The target was a bacterial toxin, or possibly one domain of it.

Target sequence: MIVWDEKKNIKLKLERNISFETVSDIILNKQYLDILDNPSRADQNLFVIEVNKYIYAVPFIIDKESNIVLKTIFPSRKLNKKYGGKND

Starting nanobody binder, numbered sequentially along its chain: QVQLVESGGGLVQAGGSLRLSCAASGRGFRVLAMGWFRQAPGKERDIVAAIEMSSGTTYYADSVKGRFTISRDNAKNTVYLQMNSLKPEDTAVYYCNANVRLLRTGGEYISWGQGTQVTVSS

Predicted complex (target, then binder):
Amino acid sequence: MIVWDEKKNIKLKLERNISFETVSDIILNKQYLDILDNPSRADQNLFVIEVNKYIYAVPFIIDKESNIVLKTIFPSRKLNKKYGGKND
Amino acid sequence: QVQLVESGGGLVQAGGSLRLSCAASGRGFRVLAMGWFRQAPGKERDIVAAIEMSSGTTYYADSVKGRFTISRDNAKNTVYLQMNSLKPEDTAVYYCNANVRLLRTGGEYISWGQGTQVTVSS
Repeated sequence: MIVWDEKKNIKLKLERNISFETVSDIILNKQYLDILDNPSRADQNLFVIEVNKYIYAVPFIIDKESNIVLKTIFPSRKLNKKYGGKND
Repeated sequence: QVQLVESGGGLVQAGGSLRLSCAASGRGFRVLAMGWFRQAPGKERDIVAAIEMSSGTTYYADSVKGRFTISRDNAKNTVYLQMNSLKPEDTAVYYCNANVRLLRTGGEYISWGQGTQVTVSS
């Protein structure tokens, strides 16, 4: 199951026009571009996704019930440089 | 195109109350979430309160918890911000925004209101 903090989700919708529902659909349909280790957080991995022609990182963990727990969604200039050529 | 119409700002003494309203008007969309942001002179625009329209889940900034209440009327695509126990620090331009989904395309975007001034005198 994919889960998240709904209060964080509301902020994402209003501040960044992106939501965990959108990310969850991408993950469930296997439409993410990559899964990376998080160099800053050994306990977290990152989904790399494209939404509205821009690349986002989605930190996540796997909890004890085997849920994918989404932590946040942030735009990444570094990842956009690496993956963004797919827009043409 | 969604238009957001704000009302209810004004001048009030510290300890007083104001109620802001924001209505989303137009056709062909569903409002997913609405929120209130504020910007004081020389500061960034920061979120104050927000509500997810379908679930009613709310968010409040720590500085307003217990004093401000956000509520919604889904039939009117309208949110309200009840501001109680106002402090001079609450003085700012208050902006409504909304995250909307277009029914025809499924595209989502953020729309902003024009802002309404709230001034709290000591």

All structures here came from modelling, and every effect on binding was predicted from those models rather than measured.

## Positions 33, 34, 52 and 110

The first candidate put valine in place of the binder's Ala33, tyrosine in place of Met34, tryptophan in place of Glu52 and leucine in place of Ile110. The calculation strongly disfavored it, and the starting design remained the incumbent, our best so far. Originally, Ala33 lay against the toxin's Lys13 and Leu14, Glu52 made a salt bridge to Lys13, and Ile110 rested on Leu14, Glu15 and Asn17. The candidate had no reliable bound structure, so no single mutation could be blamed.

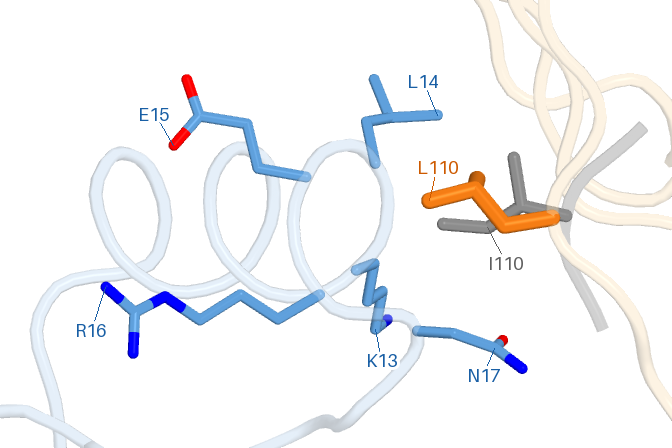
Leucine (new, orange) in place of Ile110 (old, gray), with the toxin's Lys13 through Asn17 in blue. Only one of the repeated predictions is pictured each time, with dashes for its possible hydrogen bonds; a bond that most other predictions lack is treated as absent in the text.

## Positions 59 and 97

Phenylalanine in place of Tyr59, with serine in place of Asn97, gave a poorer predicted binder. The new ring kept the toxin's Lys11 but lost Lys7. Asn97 had packed against the toxin's Leu14 and hydrogen-bonded to its backbone, whereas the shorter serine hardly reached it. That loss may have mattered, although the binder's Asn99 gained a bond to the target's Lys13 backbone.

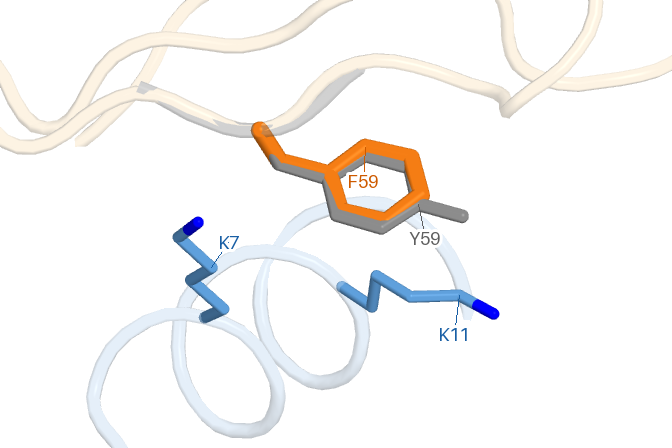
Phenylalanine in place of Tyr59, beside the toxin's Lys7 and Lys11.

## Positions 57 and 109

Next came isoleucine in place of Thr57 and phenylalanine in place of Tyr109. Predicted affinity was higher, and this candidate became the incumbent. The contacts were unchanged: position 57, in CDR2, sat on the toxin's Glu6 and Ile10, while 109 only grazed Asn17. Isoleucine may be a better hydrophobic partner for Ile10, but the mutations were not separated.

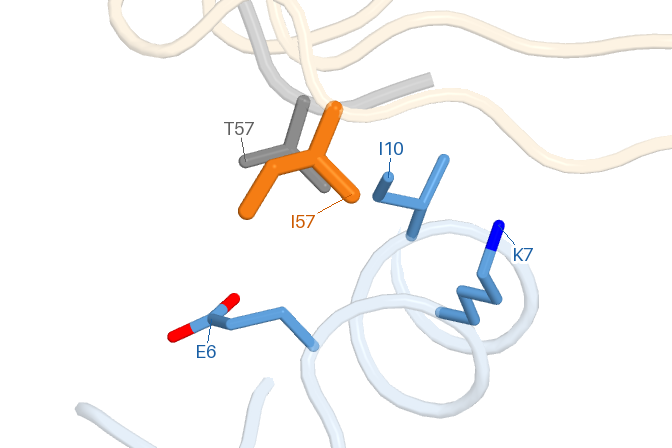
Isoleucine in place of Thr57, with the toxin's Glu6, Lys7 and Ile10.

## Position 33

Phenylalanine in place of Ala33 was predicted to be severely damaging. This CDR1 alanine had nestled against the toxin's Leu14, and with the ring present the model could not place the binder reliably. There was probably too little room for an aromatic side chain.

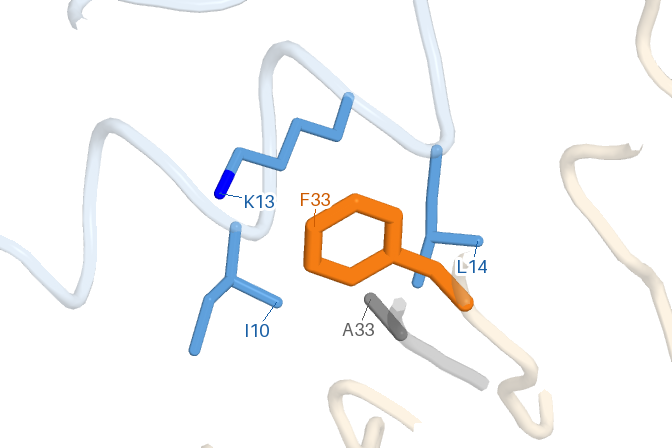
Phenylalanine in place of Ala33, with the toxin's Ile10, Lys13 and Leu14.

## Positions 59, 98, 99 and 109

This candidate carried glutamine in place of Tyr59, tyrosine in place of Ala98, aspartate in place of Asn99 and asparagine in place of Phe109. Its predicted affinity was far lower. Tyr59 had leaned on the toxin's Lys11, and Asn99 had touched Lys13 and hydrogen-bonded to Asn17. With no trustworthy complex emerging, the cause stayed unresolved.

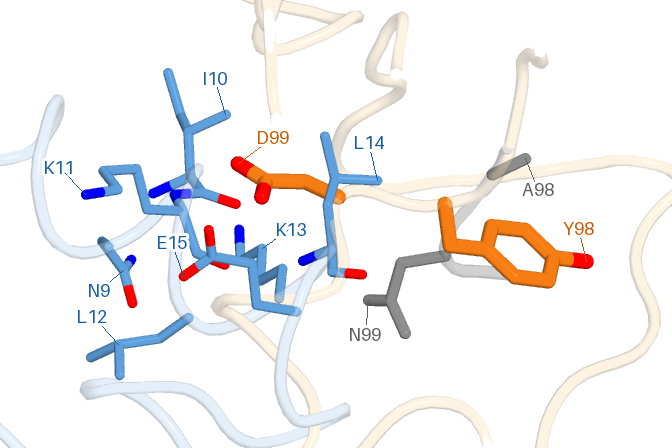
Aspartate in place of Asn99 and tyrosine in place of Ala98, overlaid on the incumbent's pose near the toxin's Asn9 through Glu15.

## Positions 51 and 109

Lysine in place of Ile51, together with leucine in place of Phe109, was predicted to weaken binding. Position 51 lost its faint contact with the toxin's Ile10, while the backbone at 109 gained a hydrogen bond to Asn17. Those changes hardly explained the result. Position 51 usually points into a nanobody's core, where a charge could be costly.

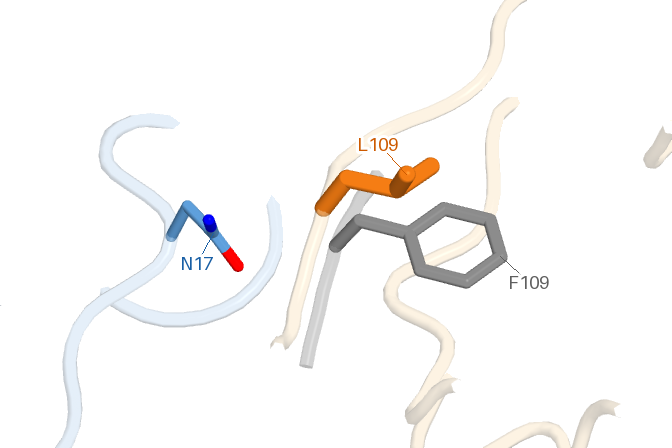
Leucine in place of Phe109, near the toxin's Asn17.

## Position 99

With tyrosine in place of Asn99, the calculation favored the candidate, and it took over as incumbent. This CDR3 position gave up its hydrogen bond to the toxin's Asn17 and now packed against both Asn17 and Lys13. A broad ring can cover the hydrocarbon stem of a lysine, which plausibly outweighed the lost bond.

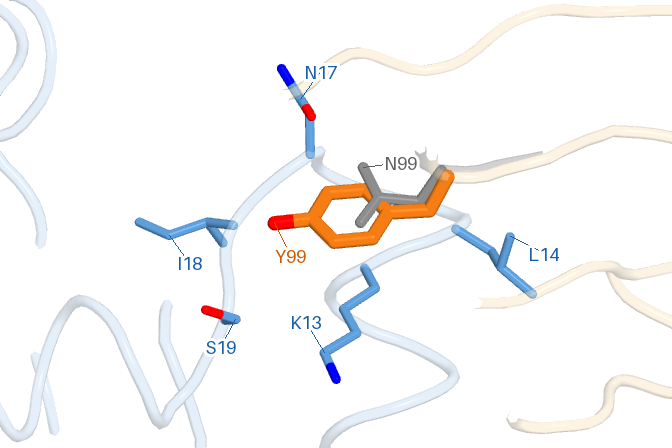
Tyrosine in place of Asn99, with the toxin's Lys13, Leu14 and Asn17 through Ser19.

## Position 35

Phenylalanine in place of Gly35 produced a much poorer predicted binder. The glycine had just brushed the toxin's Leu14, and the mutant found no dependable binding mode. Having no side chain, glycine may have left the space that leucine needed.

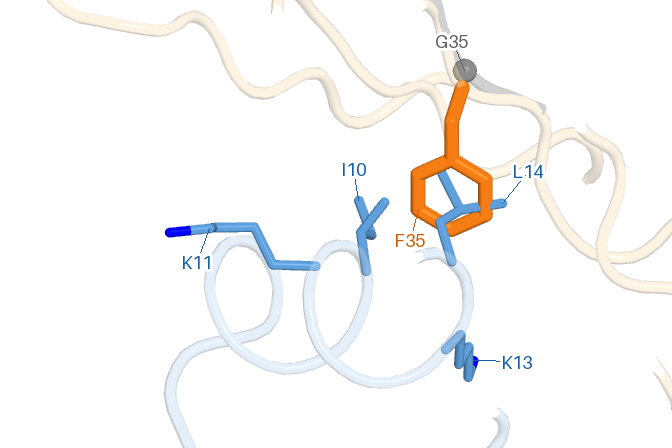
Phenylalanine in place of Gly35, overlaid on the incumbent's pose with the toxin's Ile10, Lys11, Lys13 and Leu14.

## Position 52

Aspartate in place of Glu52 was predicted to be tolerated, with no clear gain, so the incumbent stayed. Both acids packed against the toxin's Ile10. The starting design's salt bridge to Lys13 was already absent from the incumbent, so shortening the side chain apparently had little to disrupt.

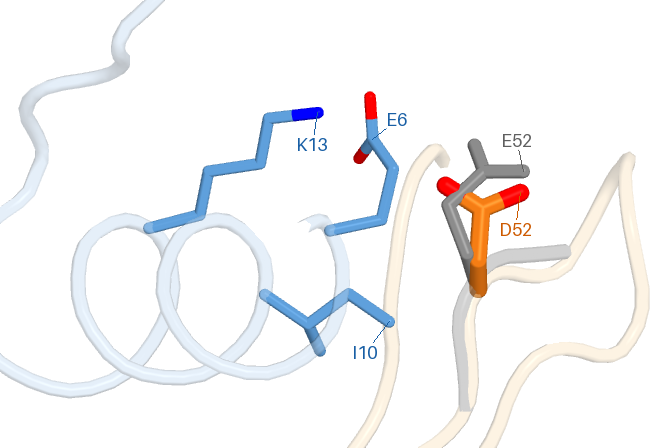
Aspartate in place of Glu52, with the toxin's Glu6, Ile10 and Lys13.

## Position 110

Asparagine in place of Ile110 lowered predicted affinity. It hydrogen-bonded to the backbone of the toxin's Lys13 and stayed against Asn17, but left Leu14. The binder's Ala33 and Asn97 lost their hold on Leu14 too, although its Ile47 picked up the toxin's Glu15. The new polar contact seemed poor compensation for loosening the packing around that leucine.

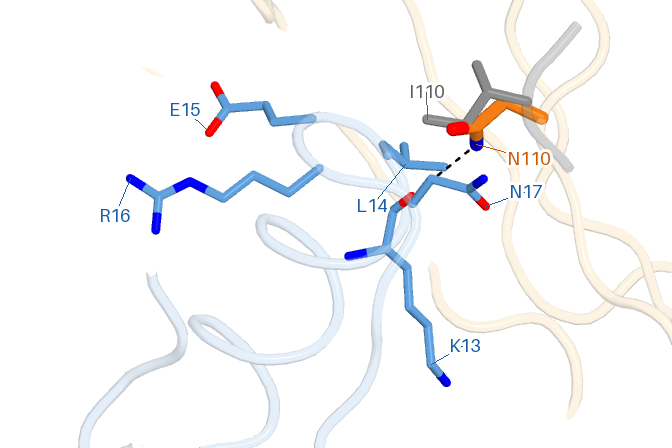
Asparagine in place of Ile110, with the toxin's Lys13 through Asn17.

## Position 35 again

Isoleucine in place of Gly35 was heavily disfavored by the calculation. Where glycine had lightly touched the toxin's Leu14, this branched side chain yielded no credible complex. As with phenylalanine, crowding was the likely problem, even though both are chemically compatible with leucine.

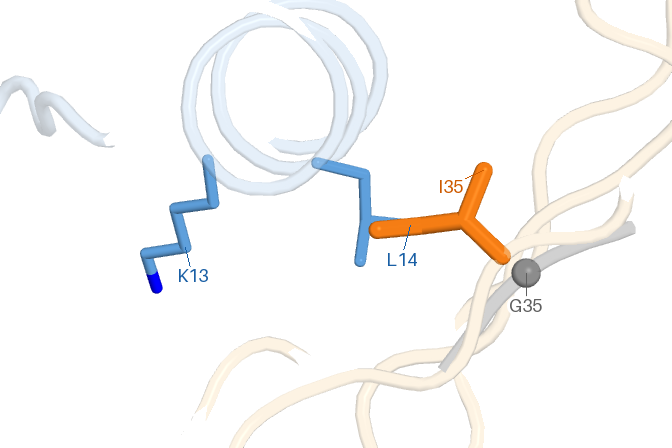
Isoleucine in place of Gly35, overlaid on the incumbent's pose beside the toxin's Lys13 and Leu14.

## Positions 35, 50, 59 and 108

Here we had methionine in place of Gly35, threonine in place of Ala50, glycine in place of Tyr59 and asparagine in place of Glu108. The combination was predicted to weaken binding greatly. Ala50 had skimmed the toxin's Ile10 and Leu14, Tyr59 had met Lys11, and the Glu108 backbone had bonded to Asn17. No convincing arrangement replaced these contacts. Filling position 35 was a likely contributor, though not isolated here.

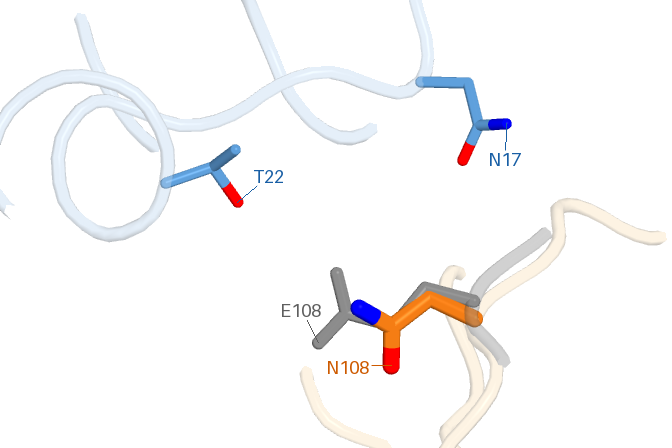
Asparagine in place of Glu108, overlaid on the incumbent's pose with the toxin's Asn17 and Thr22.

## Position 58

Aspartate in place of Thr58 left predicted affinity essentially unchanged and was not kept. It preserved the backbone hydrogen bond to the toxin's Lys7 and added a salt bridge to it. Such pairs can yield little at a protein surface, where both charges are already well served by water.

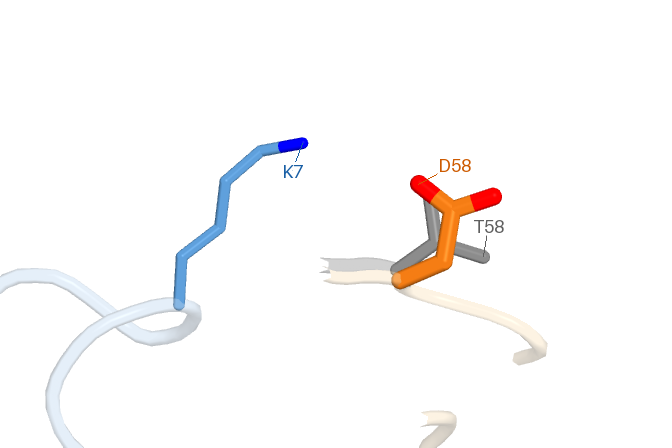
Aspartate in place of Thr58, beside the toxin's Lys7.

## Positions 29, 32, 107 and 108

The mutations were valine in place of Phe29, glutamate in place of Leu32, glutamate in place of Gly107 and threonine in place of Glu108. Together they were predicted to be advantageous, giving a new incumbent. Thr108 kept the backbone bond to the toxin's Asn17 and added hydrogen bonding through its side chain. The other positions made no lasting target contact before or after. Threonine offered the most visible explanation, but indirect effects on the loops remained possible.

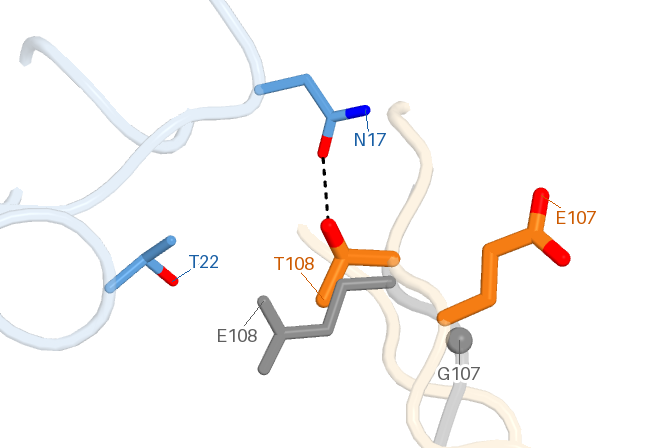
Threonine in place of Glu108 and glutamate in place of Gly107, with the toxin's Asn17 and Thr22.

## Position 98

Tyrosine in place of Ala98, now on its own, made a poorer predicted binder. Both residues had only marginal contact with the toxin's Leu14, so the contacts did not account for the decline. The ring may have disturbed the base of CDR3.

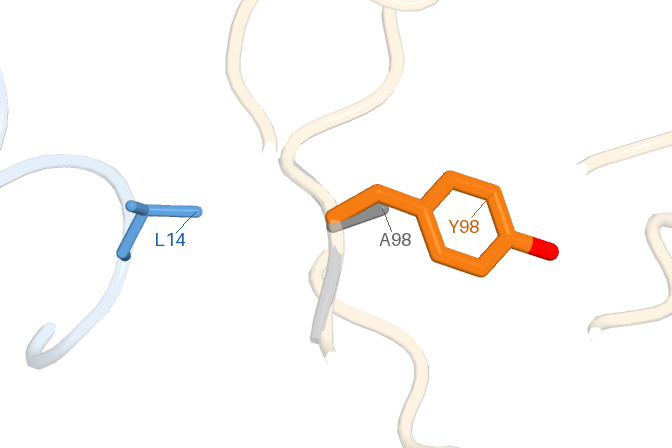
Tyrosine in place of Ala98, near the toxin's Leu14.

## Positions 58 and 59

For serine in place of Thr58 with phenylalanine in place of Tyr59, the calculation showed no real preference, and the incumbent stood. Position 58 lost its backbone bond to the toxin's Lys7, while phenylalanine still lay against Lys11. Neither that bond nor the tyrosine hydroxyl appeared essential. This also pointed to serine at 97 as the likelier liability in its earlier pairing with phenylalanine.

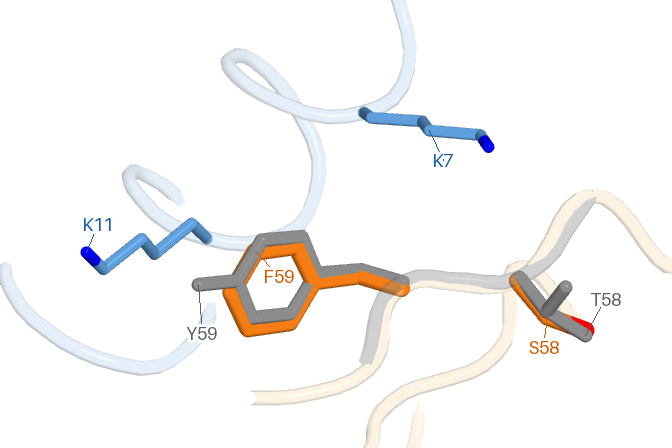
Phenylalanine in place of Tyr59 and serine in place of Thr58, with the toxin's Lys7 and Lys11.

## Positions 59 and 108

Aspartate in place of Tyr59 and histidine in place of Thr108 were jointly predicted to be neutral, and were not adopted. Position 59 shifted from the toxin's Lys11 to Lys7, and the binder's Thr58 lost its bond to Lys7. Histidine retained only the backbone bond to the toxin's Asn17. Unless the effects cancelled, neither the ring at 59 nor the threonine hydroxyl at 108 was crucial.

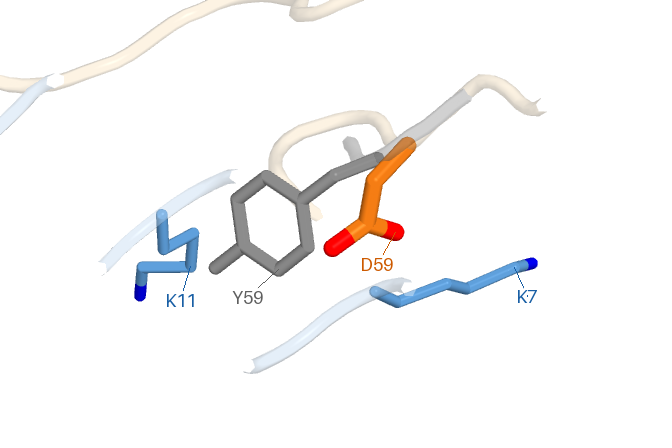
Aspartate in place of Tyr59, with the toxin's Lys7 and Lys11.

## Positions 35, 58, 98 and 99

Tryptophan in place of Gly35 came with valine in place of Thr58, glutamine in place of Ala98 and aspartate in place of Tyr99. Predicted affinity fell sharply, and the model offered no secure placement. The candidate both added bulk beside the toxin's Leu14 and removed the ring covering Lys13 and Asn17. Either could have hurt, but their shares were unknown.

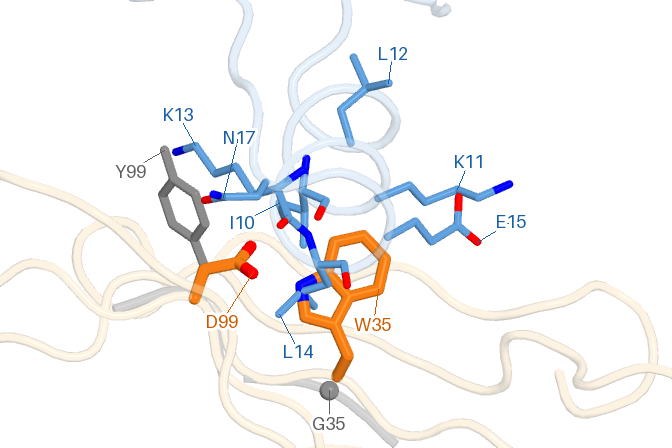
Aspartate in place of Tyr99 and tryptophan in place of Gly35, overlaid on the incumbent's pose with the toxin's Ile10 through Glu15 and Asn17.

## Position 33 again

Proline in place of Ala33 was predicted to be tolerated, without displacing the incumbent. It extended the packing from the toxin's Leu14 to Ile10 and Lys13, but the binder's Glu52 now lay near the toxin's Glu6. Repulsion between those acids may have offset the extra contact. The compact proline seemed to fit where phenylalanine had not.

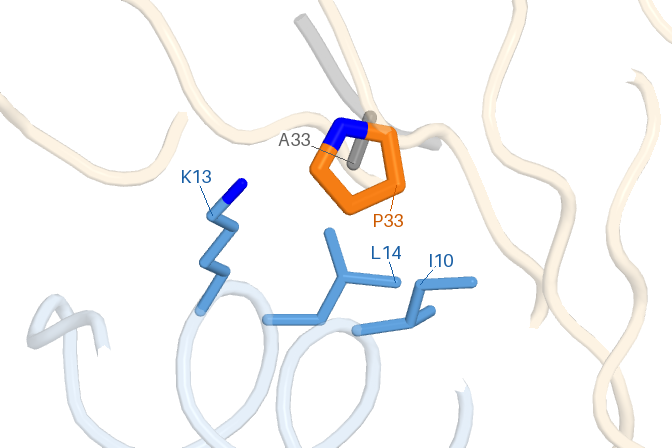
Proline in place of Ala33, with the toxin's Ile10, Lys13 and Leu14.

## What the predictions favored

The best design overall carried Val29, Glu32, Ile57, Tyr99, Glu107, Thr108 and Phe109. It was a far better predicted binder than the start, with a confidently modelled interface.

Final sequence: QVQLVESGGGLVQAGGSLRLSCAASGRGVRVEAMGWFRQAPGKERDIVAAIEMSSGITYYADSVKGRFTISRDNAKNTVYLQMNSLKPEDTAVYYCNAYVRLLRTGETFISWGQGTQVTVSS

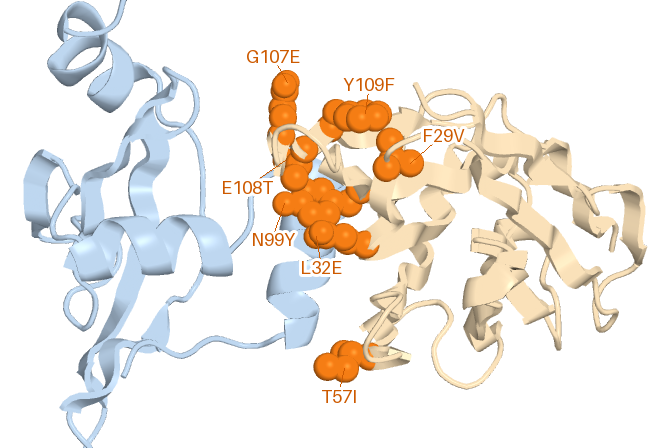
The final complex, with the toxin pale blue, the binder pale orange and side chains differing from the start as orange spheres.

The predictions favored a close fit around the toxin's helical Leu14. On the binder, that meant a compact residue at 33, glycine at 35, the framework's Phe37, asparagine at 97 to reach the toxin's backbone, and hydrophobic isoleucine at 110.

Along the same helix, the binder's Ile57 and Glu52 met Ile10, while its Ile47 and Tyr59 met Lys11. Tyrosine at 99, spanning the toxin's Lys13 and loop residue Asn17, was the only improvement traced to a single mutation. The backbone at 108 also held Asn17, while positions 52, 58 and 59 tolerated some variation.

The calculations argued against bulk at 33, 35 and 98, and against trading packing on Leu14 for a polar contact. An added salt bridge to the toxin's Lys7 brought no clear predicted benefit; what this target seemed to want was room for Leu14 and snug packing around it.